The target was the NADP-dependent 3-hydroxy acid dehydrogenase YdfG.

Target sequence: MTSTTTPPQTSTETSTDTSATGRTGLGTVLITGGSSGLGAATVQAVLAAGGTPLVLDLARPSADLPEGAYAEVDLSDPRAAEQAVRDVVEANGGRLDGVLTAAGIDFPAPLDGIDGPSWEKIVMVNLFGTAAVARAALPYLKASHGRIVTVASTLGIKAVGDATAYCASKFGVVGFTRSLAAETAGQIGVTLLIPGGMHTHFFDDRDAQYKPGADAVLNRPEDTAAAVVFALSQPAGCEVRELVVASSVETSWP

Starting nanobody, numbered sequentially along the chain: QVQLAETGGGLVQPGGARTLSCAASESVSSMYAMGWYRQAPGKPRELVAEILDDGDAKYGDSLKGRFTISRDNAANTVNLQMNNLAPEDTALYYCNALREIAMELYDYWGQGTQVTVSS

Predicted structure:
Amino acid sequence: MTSTTTPPQTSTETSTDTSATGRTGLGTVLITGGSSGLGAATVQAVLAAGGTPLVLDLARPSADLPEGAYAEVDLSDPRAAEQAVRDVVEANGGRLDGVLTAAGIDFPAPLDGIDGPSWEKIVMVNLFGTAAVARAALPYLKASHGRIVTVASTLGIKAVGDATAYCASKFGVVGFTRSLAAETAGQIGVTLLIPGGMHTHFFDDRDAQYKPGADAVLNRPEDTAAAVVFALSQPAGCEVRELVVASSVETSWP
Amino acid sequence: QVQLAETGGGLVQPGGARTLSCAASESVSSMYAMGWYRQAPGKPRELVAEILDDGDAKYGDSLKGRFTISRDNAANTVNLQMNNLAPEDTALYYCNALREIAMELYDYWGQGTQVTVSS
Repeated sequence: MTSTTTPPQTSTETSTDTSATGRTGLGTVLITGGSSGLGAATVQAVLAAGGTPLVLDLARPSADLPEGAYAEVDLSDPRAAEQAVRDVVEANGGRLDGVLTAAGIDFPAPLDGIDGPSWEKIVMVNLFGTAAVARAALPYLKASHGRIVTVASTLGIKAVGDATAYCASKFGVVGFTRSLAAETAGQIGVTLLIPGGMHTHFFDDRDAQYKPGADAVLNRPEDTAAAVVFALSQPAGCEVRELVVASSVETSWP
Repeated sequence: QVQLAETGGGLVQPGGARTLSCAASESVSSMYAMGWYRQAPGKPRELVAEILDDGDAKYGDSLKGRFTISRDNAANTVNLQMNNLAPEDTALYYCNALREIAMELYDYWGQGTQVTVSS
């Protein structure tokens, strides 16, 4: 009786499959608003997935990024935003695989209680800044068959009072994104992200007794960022078109 | 900052009715949701009622049918009609508002108004 030992049949780690038009890994991902909230959480999620985040924000990100991976820019200036995209991409190898346009501002007020420049700045940052970044990124994304995720809001689908500029800007992002998806079909991936309410700050201990009840668990920005990474990571030929990420207890939409 | 002011508390006889009102320093139509919570001594805070921007309302399990929440845009208030009150309804009642600003959800709370049901 001979005892034979079959050599172990181990598959070594194989590279992730790619299609003729596909991608492997996240690559280089540009994130506007990357110094806070969803943007900052996405910087961390990209790093954890082995990608290279590039940040556009007025404020410095807290993440420890290589020199040249952050550019200070005011997204209410569309030409500066376009130039900042080109500069930061070229300083980091000239390739761009993903974009998240998470920058946004708001100043809640009735229409007759907000000054004109403040009203206009909300639209400039949220809508024109999104368009400017997407416009400048588009040649790079076409070259890489990359993906862009834009960020609307539940206030881009339904409206509340004291939010005319914010709602206009976020409804505009919905229309912008759907039109971009139609005109770039087969060339890049385009995802509309509609986040529900998130808690992006820790509650103060003095306010603990006033927190929502036990069933008021709201999404953390890290949970929404995981969905962004999922959308950016789809294989060639598969595209997440629209993505709603909300707390499981949120019943107001949808 | 949104400031919330509750009124309408006080002493009430068992079986009685009472309406609580919450006035807001900002438009109630700008809120993602508004609601009422209550806390009896030694007990956790619990949901009484919540009204969403589209008018849909939710109630605590034991309170459906006796309590009604409504929004009055003209008065800029959110109101809680309480019927058939019992000693178990004795609590400090808090108004709450949720507002979305730049994709962040913020909680605002009033100081509370005491409802005491006695025999």

All structures and binding changes described here were predicted by computation, and none was observed experimentally.

## Design 1: position 102

With Ala102 to Trp in CDR3, the nanobody behaved in the model as a compromised binder. The alanine had rested against target Ile105, whereas the tryptophan variant could not be placed reliably on the target. The large indole probably needed more room than this site offered, and alanine was kept.

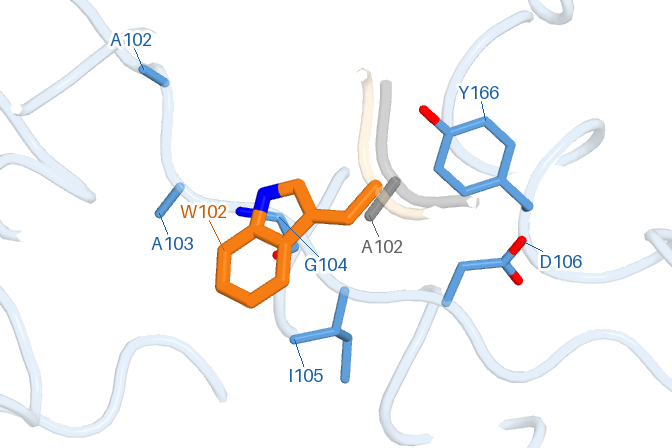
Binder Ala102 to Trp near target Ile105, Asp106 and Tyr166, with the old side chain in gray, the new one in orange and target residues in blue. Dashes in these pictures mark polar contacts in a single prediction; the text follows the consensus of the predictions, so the two can differ.

## Design 2: position 107

The calculations gave reason to expect that Asp107 to Phe, in CDR3, made binding stronger. The aspartate had only grazed target His199 and Phe203, while the phenylalanine lay against target Phe202. An aromatic ring plausibly suited this nonpolar neighbor better than a carboxylate, which is costly to remove from water.

Elsewhere, binder Tyr32 gained a hydrogen bond to target Thr154 and contact with Leu155. Binder Glu100 reached target Gly197, and binder Leu105 lost touch with target Leu218. This design became the baseline.

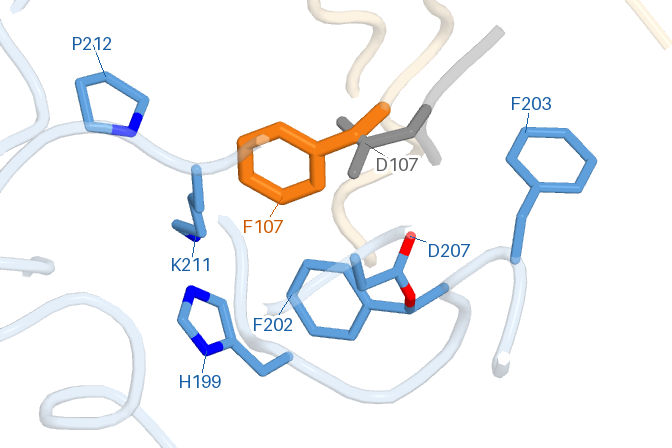
Binder Asp107 to Phe near target His199, Phe202 and Phe203.

## Design 3: positions 102 and 103

The variant combining Ala102 to Phe and Met103 to Asn was predicted to be affinity-lowering. The phenylalanine met target Gly104 and Tyr166, and the binder shifted on the target. Met103 had nestled against target Val151, Pro195 and Met198, with its backbone hydrogen-bonded to Tyr166 and Met198. Asparagine retained only the backbone bond to Met198.

Crowding at 102 would agree with the tryptophan result, but the two mutations could not be judged separately. Neither was carried forward from this design.

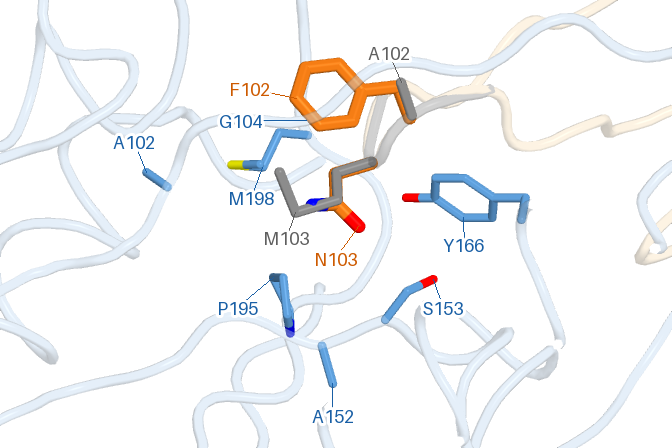
Binder Met103 to Asn and Ala102 to Phe near target Gly104, Tyr166, Pro195 and Met198.

## Design 4: positions 100, 102 and 105

Together, Glu100 to Leu, Ala102 to Phe and Leu105 to Met greatly weakened predicted binding. In the baseline, Glu100 had hydrogen-bonded to target Ser153 and Thr154, although it lay near the like charge of target Glu250. Leu105 had contacted target Gly197 and formed a backbone hydrogen bond with Met198.

No dependable complex emerged, so there were no new contacts to compare. A large ring at 102 was again suspect, though not proven responsible, and the baseline stood.

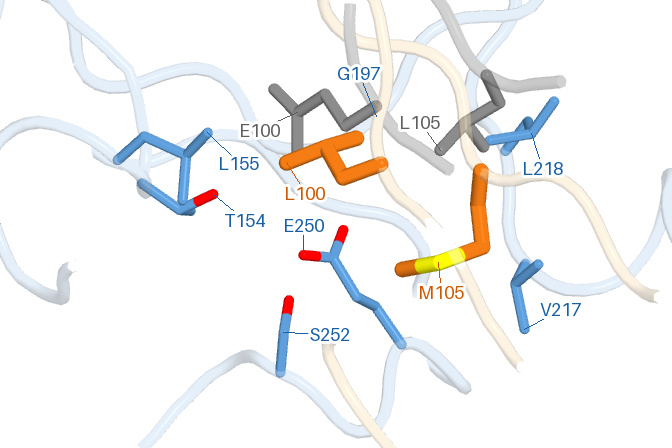
Binder Glu100 to Leu and Leu105 to Met near target Thr154, Leu155, Gly197 and Glu250.

## Design 5: position 105

When Leu105 to Met was introduced alone, the modelled complex was about as tight as the baseline. Methionine preserved the contact with target Gly197 and the backbone bond to Met198, and also reached Leu218. Binder Glu100 was no longer close to target Gly197 or Glu250.

The two similarly sized nonpolar side chains appeared interchangeable here, making this mutation an unlikely sole cause of the loss in design 4. Leucine remained in the baseline.

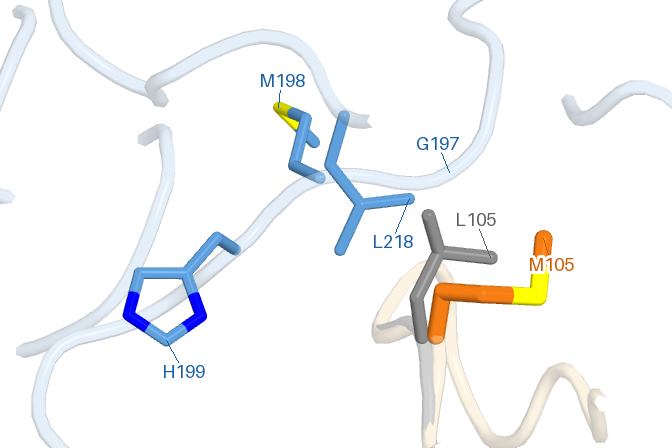
Binder Leu105 to Met near target Gly197, Met198 and Leu218.

## Design 6: position 105

Against the baseline, the computed outcome of Leu105 to Pro was negative for binding, and the model found no trustworthy binding arrangement. Proline lacks an amide hydrogen and restricts the backbone, so it may have disrupted the main-chain pairing with target Met198 that both leucine and methionine supported. It was not retained.

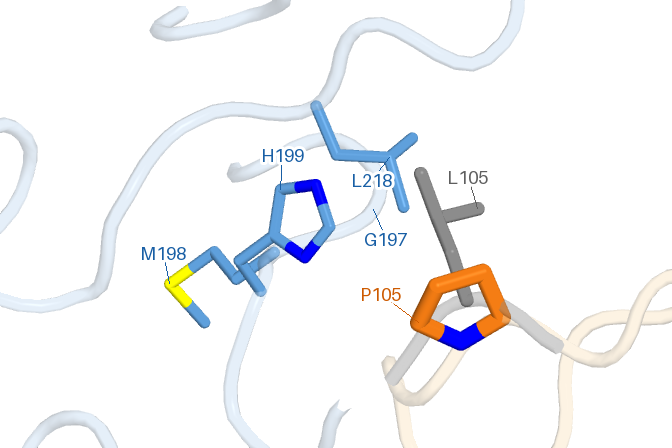
Binder Leu105 to Pro near target Gly197 and Met198.

## Design 7: positions 53, 103 and 105

Carrying Asp53 to Met, Met103 to Asn and Leu105 to Met, the nanobody behaved in the model as an improved binder. In CDR2, Met53 gave up the aspartate's salt bridge to target Lys158 and lay against that lysine and Val160. The hydrocarbon stem of a lysine can make a good partner for a nonpolar side chain.

Asn103 traded methionine's nonpolar contacts for hydrogen bonds to target Tyr166 and the backbone of Ala152, while its own backbone still bonded to Tyr166. These bonds had been absent in design 3, where phenylalanine occupied position 102. Met105 again reached target Leu218, and the contacts that binder Tyr32 and Glu100 had gained in design 2 disappeared.

Since Met105 alone had made little difference, the gain probably came from 53, 103 or the combination. All three mutations entered the baseline.

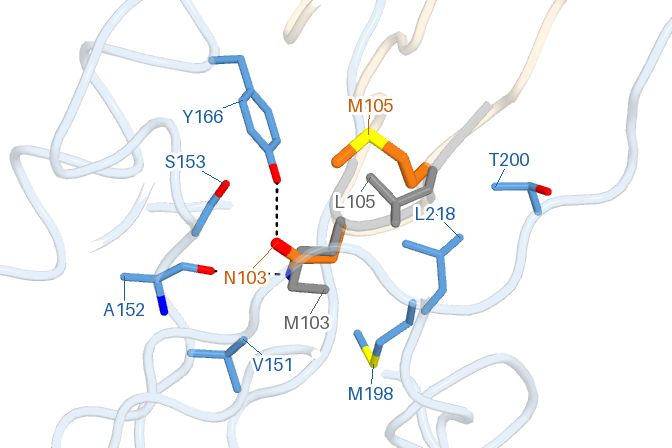
Binder Met103 to Asn and Leu105 to Met near target Ala152, Tyr166, Met198 and Leu218.

## Design 8: position 106

Tyr106 to Phe, in CDR3, was expected to make binding neither appreciably stronger nor weaker. The tyrosine had only brushed target His201, and the phenylalanine had no persistent partner. The hydroxyl apparently contributed little at this peripheral position, and the baseline kept tyrosine.

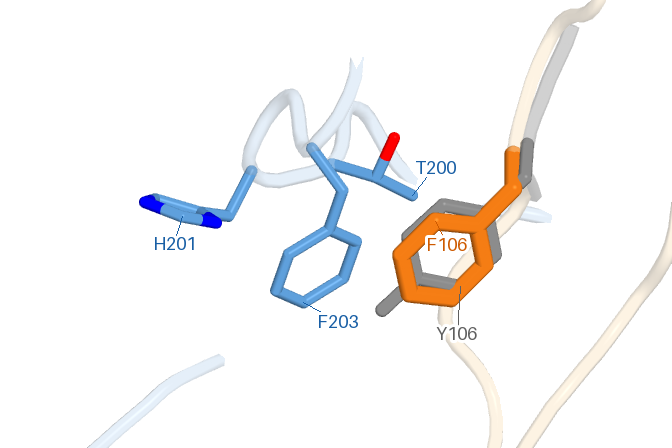
Binder Tyr106 to Phe near target Thr200, His201 and Phe203.

## Design 9: positions 52 and 100

The variant with Leu52 to Asp and Glu100 to Leu was predicted to be affinity-enhancing. In CDR2, Asp52 touched target Ser252 just as leucine had. Leu100 lost the glutamate's hydrogen bonds to target Ser153 and Thr154 but stayed against Leu155. Binder Tyr32 recovered its contacts with target Thr154 and Leu155, and binder Glu50 gained a hydrogen bond to target Thr251.

Removing a carboxylate from beside target Leu155, and not far from the acidic Glu250, may have outweighed the lost bonds, although neither mutation was tested alone. Leucine at 100 was evidently acceptable in this background, which strengthened the suspicion of Phe102 in design 4. Both mutations joined the baseline.

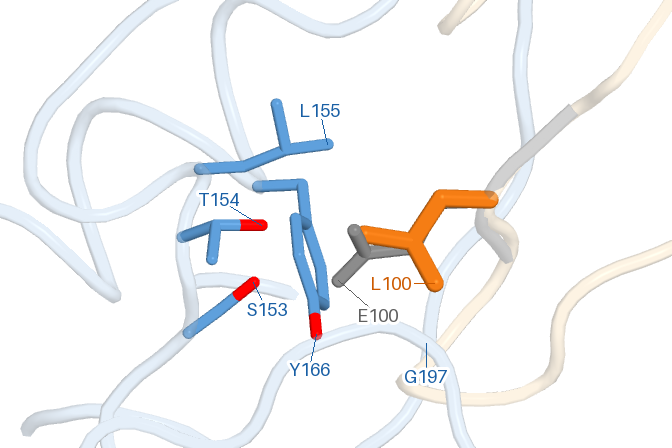
Binder Glu100 to Leu near target Ser153, Thr154 and Leu155.

## Design 10: positions 99 and 103

Arg99 to His with Asn103 to Leu sharply weakened predicted binding and left no credible model of the complex. Arg99, in CDR3, had formed a salt bridge with target Asp162, which the shorter, mostly neutral histidine would struggle to replace. Leucine could not reproduce the side-chain hydrogen bond from Asn103 to target Tyr166.

Methionine had been tolerated at 103, so loss of polarity there was unlikely to be the whole explanation. The missing charge at 99 or leucine's branched shape may have mattered, and neither mutation was kept.

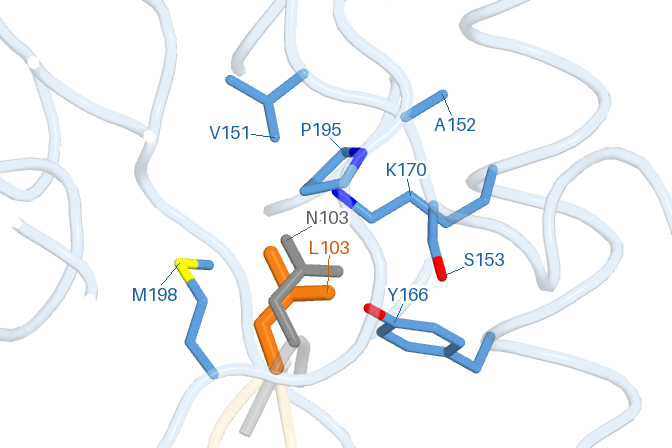
Binder Asn103 to Leu near target Ala152, Tyr166 and Met198.

## Design 11: positions 32, 103 and 105

When Tyr32 to Asn, Asn103 to Val and Met105 to Thr were introduced, the complex was predicted to be far weaker, and its geometry was unresolved. In CDR1, Tyr32 had hydrogen-bonded to target Thr154 and Glu250 while contacting Leu155 and Ser252, a span that asparagine was probably too short to cover.

Valine and threonine also placed branching next to the backbone at both positions that paired with target Met198. Any of the three mutations could have contributed, and the baseline was unchanged.

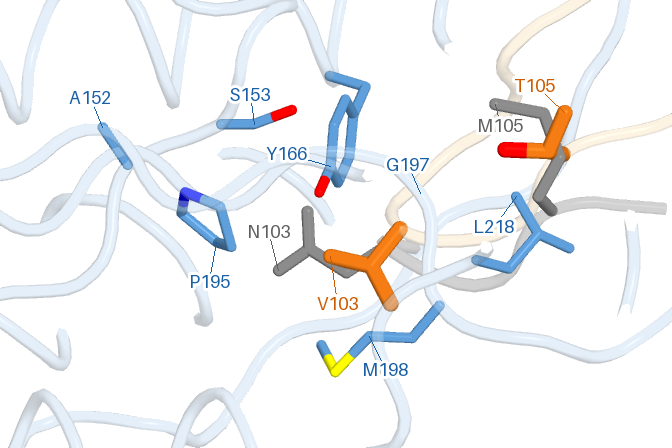
Binder Asn103 to Val and Met105 to Thr near target Tyr166, Gly197 and Met198.

## Design 12: positions 53 and 105

Relative to the baseline, Met53 to Ser with Met105 to Phe was computed to be negative for binding. Met53 had covered target Leu155, Lys158 and Val160, whereas serine made only glancing contact in that region. Phe105 kept the contact with target Gly197 and the backbone bond to Met198, and also touched Glu250.

Lost nonpolar contact at 53 was the more visible explanation, although a cost from the ring at 105 could not be excluded. Both methionines stayed.

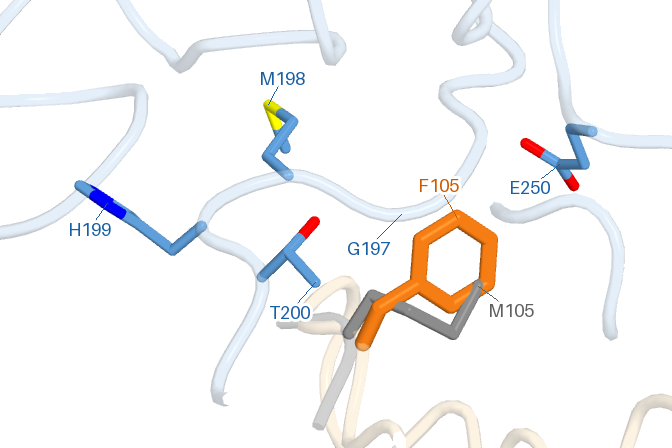
Binder Met105 to Phe near target Gly197, Met198 and Glu250.

## Design 13: position 32

With Tyr32 to Lys alone, the nanobody behaved in the model as a poorer binder. Lysine formed a salt bridge with target Glu250 but lost the tyrosine's hydrogen bond to Thr154 and its contacts with Leu155 and Ser252. Charge pairing apparently could not replace a ring and hydroxyl that served polar and nonpolar neighbors at once, so tyrosine was retained.

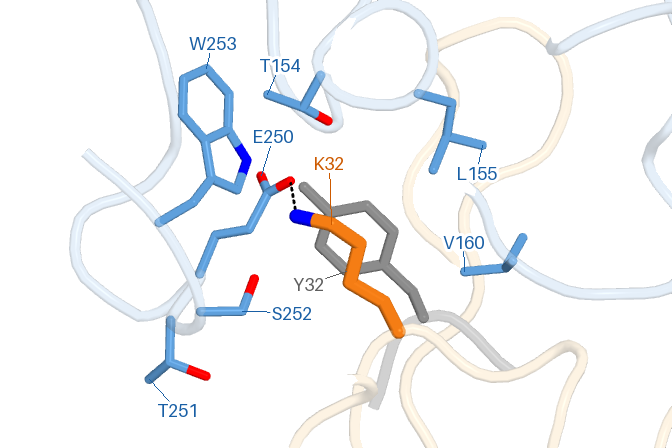
Binder Tyr32 to Lys near target Thr154, Leu155, Glu250 and Ser252.

## Design 14: positions 29, 30 and 104

Ser29 to Asn, Ser30 to Thr and Glu104 to Ser were together expected to make binding weaker. In CDR1, Asn29 preserved the backbone bond to target Gly161, and Thr30 touched Gly161 as well as Asp162. In CDR3, Ser104 still contacted target Thr200 but lacked the glutamate's hydrogen bond to it, and binder Asn103 lost its backbone bond to target Tyr166.

A new salt bridge between binder Asp52 and target Lys158 did not compensate. The lost CDR3 bonds were a plausible cause, though no mutation was isolated, and none was adopted.

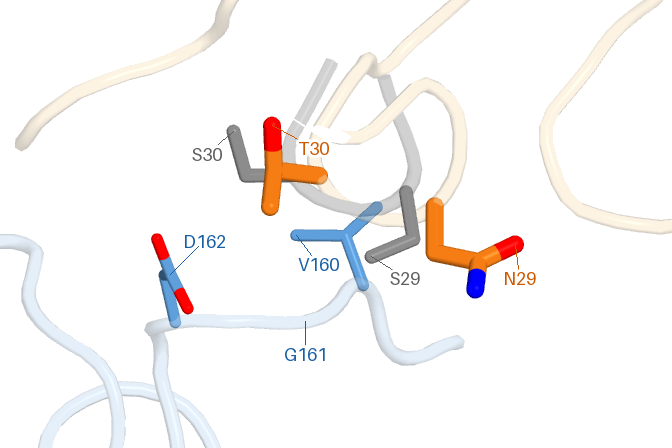
Binder Ser30 to Thr and Ser29 to Asn near target Val160, Gly161 and Asp162.

## What the predictions favored

Design 9 was the best overall, carrying Leu52 to Asp, Asp53 to Met, Glu100 to Leu, Met103 to Asn, Leu105 to Met and Asp107 to Phe. It was predicted to bind far better than the starting nanobody, with moderate confidence in the modelled interface.

Final sequence: QVQLAETGGGLVQPGGARTLSCAASESVSSMYAMGWYRQAPGKPRELVAEIDMDGDAKYGDSLKGRFTISRDNAANTVNLQMNNLAPEDTALYYCNALRLIANEMYFYWGQGTQVTVSS

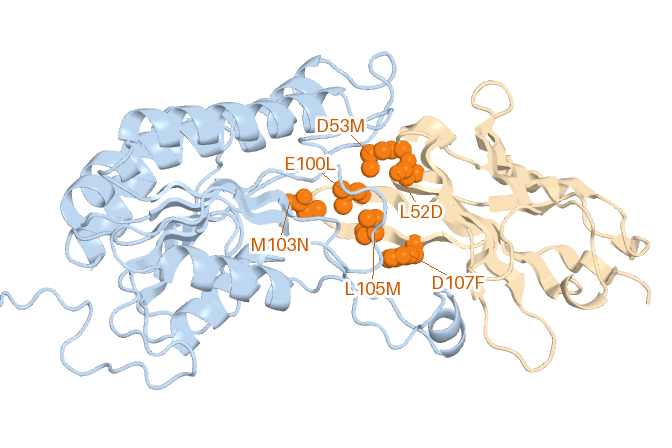
The whole final complex, with the target in pale blue, the binder in pale orange and side chains that differ from the start as orange spheres.

CDR3 carried much of the interface. Single mutations supported a small residue at 102, beside target Ile105, and leucine or methionine at 105, whose backbone paired with target Met198. They also favored phenylalanine over aspartate at 107, which first met target Phe202 and in the final complex lay against Leu218. In CDR1, the predictions favored tyrosine at 32, spanning target Thr154, Leu155 and Glu250.

Less directly, combined mutations favored nonpolar side chains at 53 and 100 around target Leu155, with Asp52 alongside. They also supported Arg99 opposite target Asp162, Asn103 bonding to target Tyr166 and Glu104 bonding to target Thr200. Position 106 accepted either tyrosine or phenylalanine.

The predictions argued against large rings at 102, proline at 105 and lysine at 32, and more tentatively against branched nonpolar residues at 103 or serine at 53. Overall, they favored close nonpolar fit around a CDR3 that kept its backbone hydrogen bonds, and an added salt bridge was not enough to offset the loss of such contacts.